Interviewer: Which surface of the target does the binder cover?

Designer: A mostly helical patch, with adjoining loops, on a DUF2384 domain-containing protein from Flavobacteriaceae. The binder is a nanobody. Every structure and effect on binding discussed here is inferred by computation, not observed.

Interviewer: The target reads: MKSAPKSYPIATKLPDQVNEAAVLSYLSTETVTIFSLDTLREMALFNEAVIADWLNVNVKTLRNYKNKNTVIKDHVQEKIVLLLSLFKHGKQVFGDYKAFSTWLETNNFFFDNKAPVSFLTTFSGVLFTDDRLTALEYGDNV

The starting nanobody reads: QVQLQESGGGLVQAGGSLRLSCAASGSISSSDIMGWYRQAPGKQREFVAISPGSTTSYAGSVKGRFTISRDNAKNTVYLQMNSLEPEDTAVYYCNVIGGGAMYWGQGTQVTVSA

Numbering each chain sequentially, without an antibody scheme, how do they meet?

Designer: The nanobody's framework residue Y37 and CDR3 residues I97 and M102 gather around target F94. Its CDR1, CDR2 and framework F47 lie along the target helix that carries K98, A99, T102 and W103.

Interviewer: Take the binder substitutions I33->V and G99->H.

Designer: I33 in CDR1 rests on target W103 and T106, while G99 in CDR3 grazes F110. The pair is expected to hurt and is dropped. No reliable pose emerges, so the cause could be the shorter valine, the bulkier histidine or both.

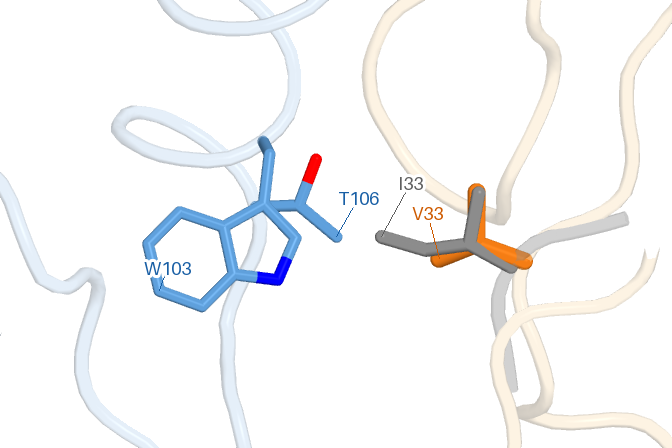
I33->V beside target W103 and T106, with the old side chain gray, the new one orange and target residues blue. Each close-up shows one of several predicted models, with close polar atoms joined by dashes; some don't hold up in repeat predictions, and the text doesn't count them.

Interviewer: What about I97->A with G99->K?

Designer: I97 lies against target F94 and L136, and G99 skims F110. This comes out far behind in the prediction, so we keep the start. The placement is uncertain. Alanine may leave a hydrophobic gap, though lysine could also be responsible.

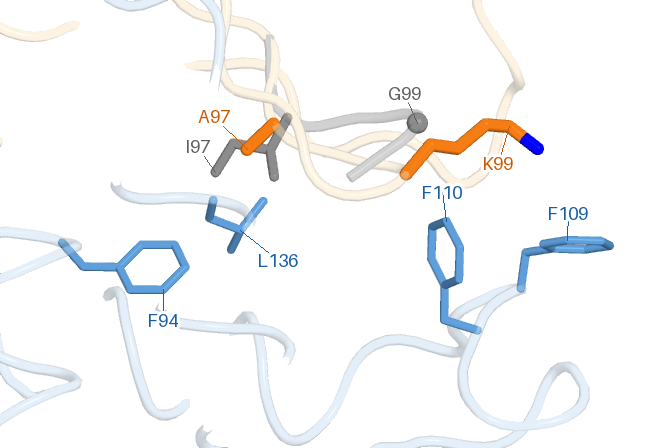
I97->A and G99->K, overlaid on the earlier pose, with target F94, F109, F110 and L136.

Interviewer: And I33->M with T55->R?

Designer: I33 covers target W103 and T106, and T55 in CDR2 just reaches T102. The variant is superior by the score and becomes the working design. M33 keeps both contacts and adds T102, while R55 hydrogen-bonds to the backbone of target L45. Longer reach plausibly suits both positions, but the credit can't be divided.

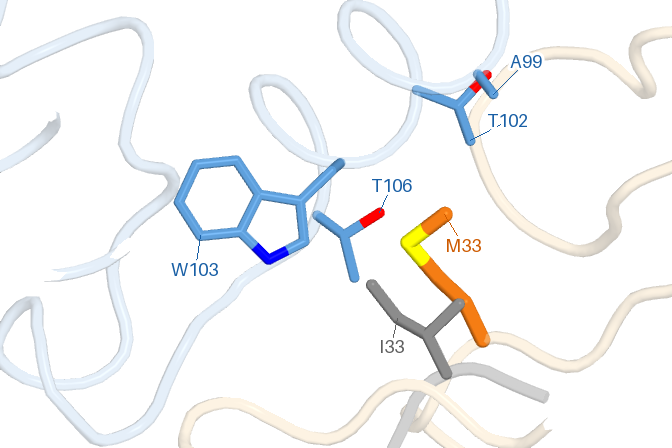
I33->M with target A99, T102, W103 and T106.

Interviewer: How do G53->N and S57->N fare?

Designer: Both are in CDR2. G53 has no lasting contact, while S57 hydrogen-bonds to target D96 and leans on K98. The prediction comes out about level, so neither is kept. N53 finds no partner, and N57 stays on K98 but bonds to T102 instead, perhaps an even trade.

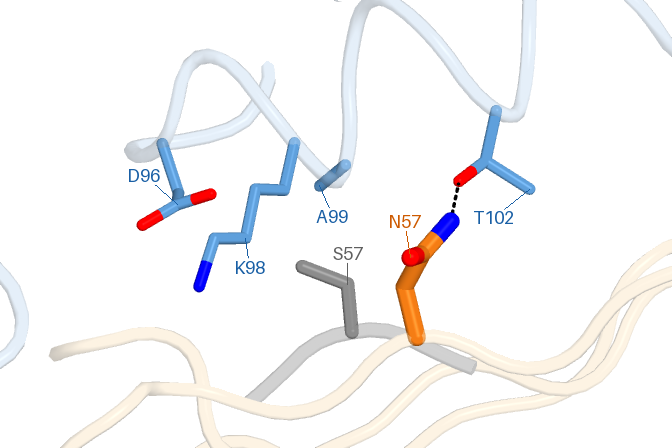
S57->N with target D96, K98, A99 and T102.

Interviewer: Suppose CDR3 takes G98->F and G100->H.

Designer: G98 brushes target L136, and G100 lightly touches F110, R132, A135 and L136. The score is essentially unchanged, and the glycines stay. F98 makes no stable contact. H100 forms a backbone-to-backbone hydrogen bond with L136, but binder I97 loses its hold on that residue, which may offset the gain.

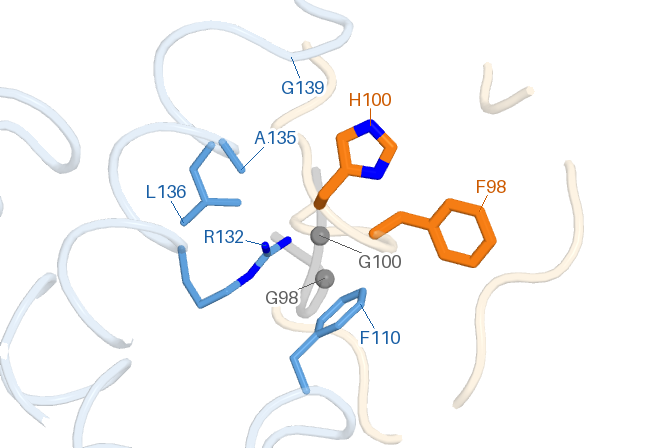
G98->F and G100->H with target F110, R132, A135, L136 and G139.

Interviewer: What does S57->I do by itself?

Designer: It replaces the serine that bonds to target D96 and touches K98. It is expected to help, and joins the working design. Isoleucine gives up the hydrogen bond but stays against K98. A nonpolar side chain probably suits lysine's hydrocarbon stem, and an exposed hydrogen bond may be worth little when water competes for it.

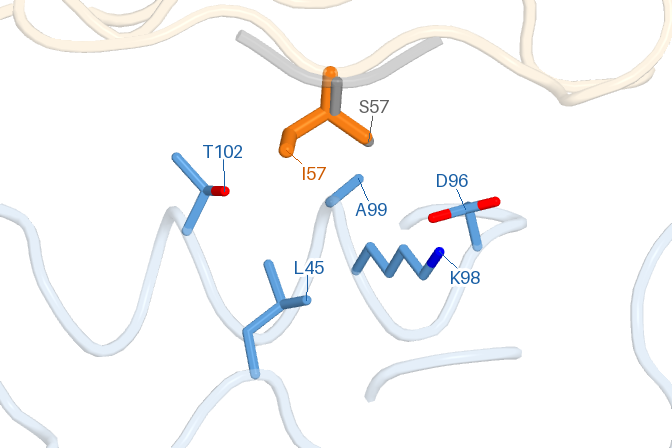
S57->I with target L45, D96, K98, A99 and T102.

Interviewer: Next, R55->S with G100->L?

Designer: In the working design, R55 forms a salt bridge with target E105, and G100 skims F110, R132, A135 and L136. The pair is far inferior by the score and is discarded. L100 settles on F110, but S55 has no steady partner. Losing the charge pair is a plausible cause, though this step doesn't isolate it.

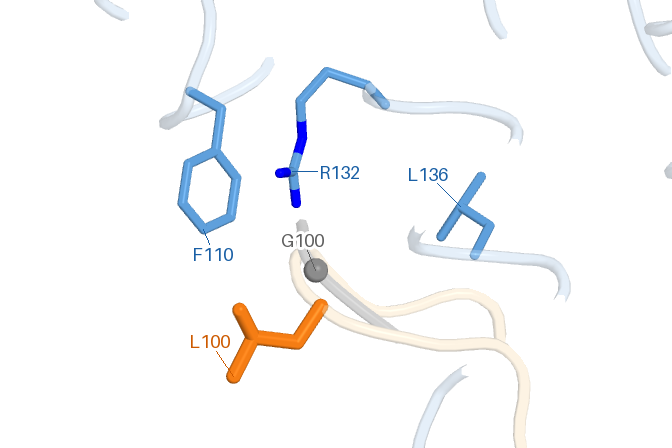
G100->L with target F110, R132 and L136.

Interviewer: And R55->T with G99->Q?

Designer: R55 pairs with target E105, while G99 grazes N108, F110 and L136. These are expected to hurt badly, so the working design stands. The nanobody adopts another pose, with T55 on T102 and Q99 only brushing F109. Threonine cannot replace the salt bridge, which may contribute to the shift.

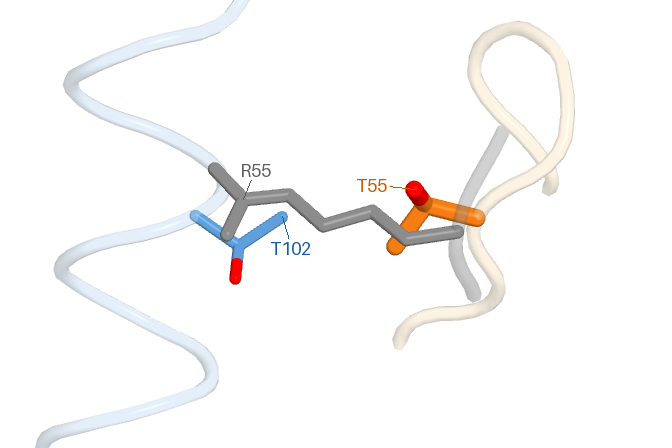
R55->T near target T102, with the old binder overlaid on the new pose.

Interviewer: What happens with M102->R?

Designer: Binder M102 nestles against target V93, F94 and L136. The substitution comes out far behind in the prediction and isn't adopted here. There is no dependable pose to explain it. A charge beside that hydrophobic patch could be costly, at least in this version of the binder.

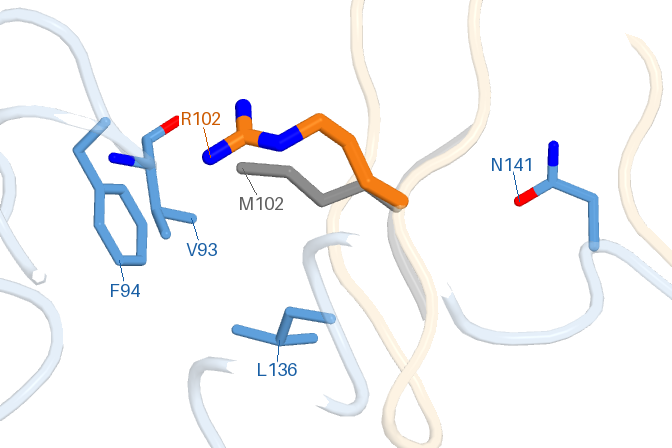
M102->R, overlaid on the earlier pose, with target V93, F94, L136 and N141.

Interviewer: And P52->N together with M102->R?

Designer: P52 in CDR2 sits on target T102, and M102 on V93, F94 and L136. This combination comes out far ahead in the prediction, and both enter the working design. N52 stays on T102 and adds a hydrogen bond to T106. R102 bonds to the backbone of V93, and binder R55 now also lies against L45 and T102.

Only N52 separates this from the previous step, so it makes the difference when R102 is present, perhaps by steadying a pose in which arginine finds a partner. Its effect without R102 is unknown.

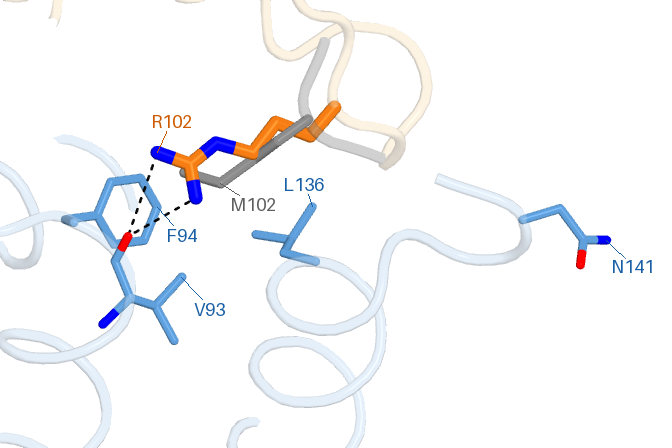
M102->R with target V93, F94, L136 and N141.

Interviewer: How about I57->L with G100->M?

Designer: I57 contacts target K98 and A99, while G100 skims N108, F110, R132 and L136. The result is inferior by the score and is set aside. L57 keeps K98 but loses A99, and M100 meets F110. Binder R102 and W104 even gain polar contacts with target D140. Leucine's shape may fit less well, but the contacts don't clearly explain the decline.

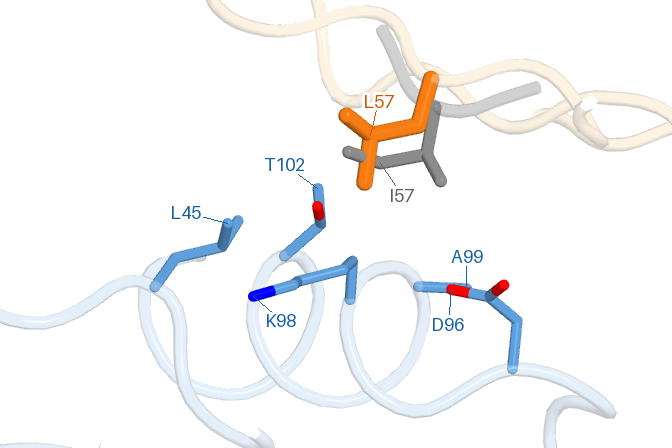
I57->L with target L45, D96, K98, A99 and T102.

Interviewer: Consider N52->S and R102->T.

Designer: N52 touches target T102 and bonds to T106, and R102 bonds to the V93 backbone. The pair is expected to hurt greatly, so both residues stay. The binder can't be placed with confidence. The replacements are polar, but may be too short to make those bonds.

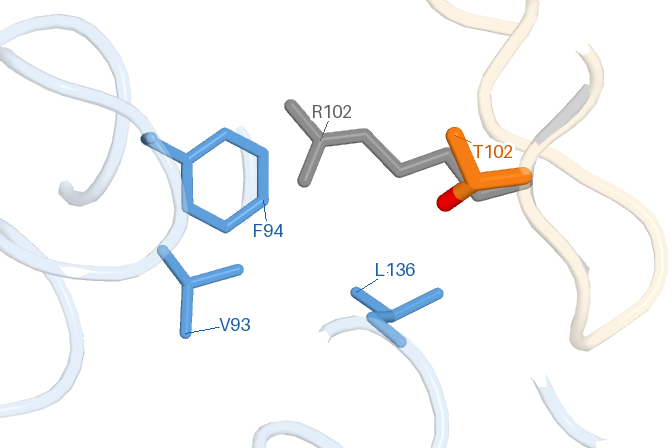
R102->T, overlaid on the earlier pose, with target V93, F94 and L136.

Interviewer: What about N52->Y and R102->L?

Designer: They replace the same partners of target T102, T106 and V93. By the score this is far inferior, and it is dropped. Again no trustworthy pose appears. Tyrosine may crowd the helix, and leucine's side chain cannot hydrogen-bond, but the two effects aren't separable.

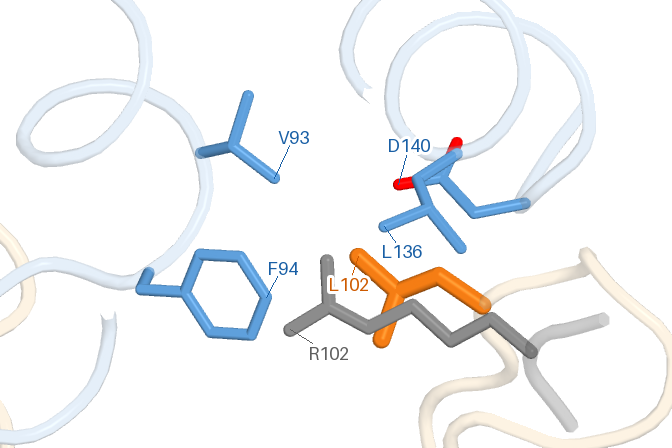
R102->L with target V93, F94, L136 and D140.

Interviewer: And M33->N with R55->N?

Designer: M33 spans target T102, W103 and T106. R55 runs along L45, T102 and E105, forming its salt bridge. The variant falls far behind in the prediction and isn't kept. The pose changes, leaving N33 without a stable contact and N55 against T106. Asparagine probably offers too little nonpolar surface at one position and lacks the reach and charge at the other.

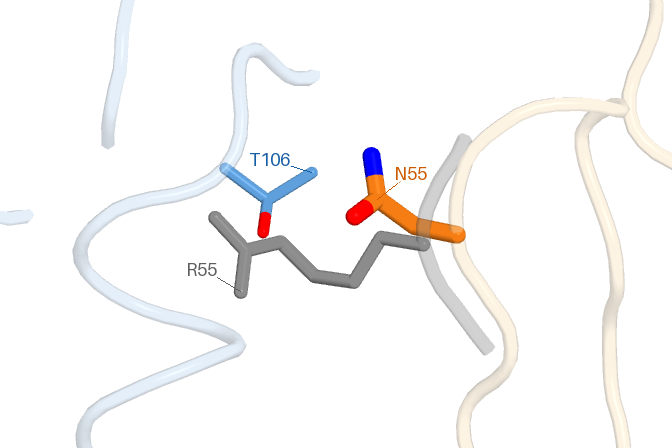
R55->N near target T106, with the old binder overlaid on the new pose.

Interviewer: What comes of I97->Y with G100->I?

Designer: I97 now rests on target F94 and W103, and G100 grazes N108, F110, R132 and L136. This is expected to hurt, so the working design holds. The nanobody shifts to another surface. Y97 meets S124, L127, F128 and D131, hydrogen-bonding to D131 and, through backbone, S124. I100 meets E20, V23 and F123, with a backbone bond to E20. The extra bulk may not fit the original site.

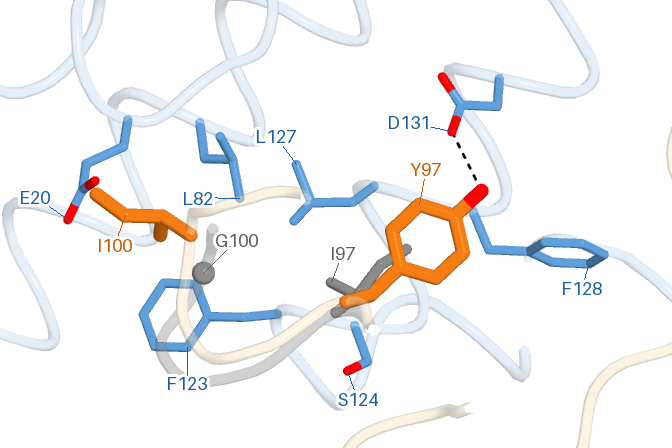
I97->Y and G100->I with target E20, F123, S124, L127, F128 and D131, the old binder overlaid on the new pose.

Interviewer: And R55->S alone?

Designer: It removes the arginine that lies on target L45 and T102 and pairs with E105. The variant is far inferior by the score, so R55 stays. Serine holds no steady contact, and the pose changes. This step isolates the position, suggesting that arginine's length and charge help anchor the binder.

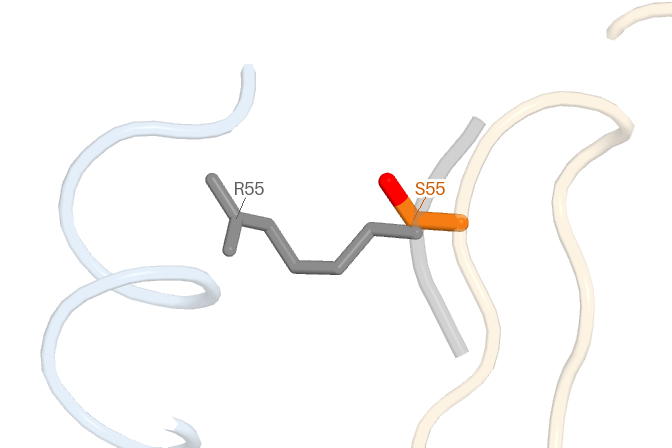
R55->S, with the old binder overlaid on the new pose and no target residue close enough to draw.

Interviewer: What about N52->A with G100->W?

Designer: N52 touches target T102 and bonds to T106, while G100 skims N108, F110, R132 and L136. The pair comes out behind in the prediction and is left out. W100 lies on F109 and F110, but A52 hardly reaches either threonine. Binder M33 loses T106, and R55 loses L45. The new aromatic contact may not repay the looser fit along the helix.

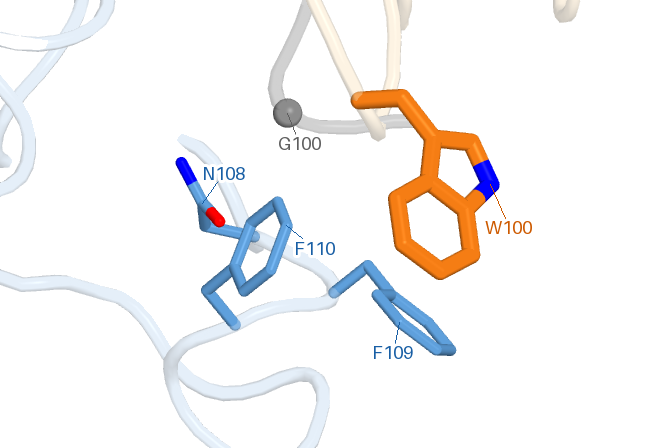
G100->W with target N108, F109 and F110.

Interviewer: Which design is best overall?

Designer: The one carrying I33->M, P52->N, T55->R, S57->I and M102->R. It comes out far ahead of the start in the prediction, with a confidently modelled interface.

Its sequence is: QVQLQESGGGLVQAGGSLRLSCAASGSISSSDMMGWYRQAPGKQREFVAISNGSRTIYAGSVKGRFTISRDNAKNTVYLQMNSLEPEDTAVYYCNVIGGGARYWGQGTQVTVSA

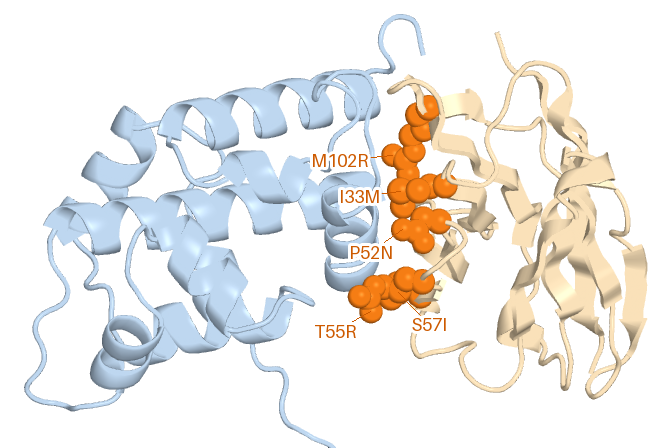
The whole final complex, with the target pale blue, the binder pale orange and side chains that differ from the start as orange spheres.

Interviewer: So what does this target want from a binder?

Designer: The predictions favor nonpolar cover along its helix, with a few well-placed polar contacts. Binder M33 covers target T102, W103 and T106, and I57 covers K98 and A99, with F47 and I50 also meeting A99. Binder I97 and Y37 hold target F94, with Y37 bonding to its backbone.

They favor a long, positive side chain at binder position 55 to reach target E105, and asparagine at 52 to bond with T106. Arginine at 102, bonding to the V93 backbone, is favored only alongside that asparagine.

They argue against shortening R55 or replacing N52 and R102 together. Variants that shrink binder position 33 or alter 97 also fall behind, and none that enlarges a CDR3 glycine comes out ahead, although those substitutions all come paired with others.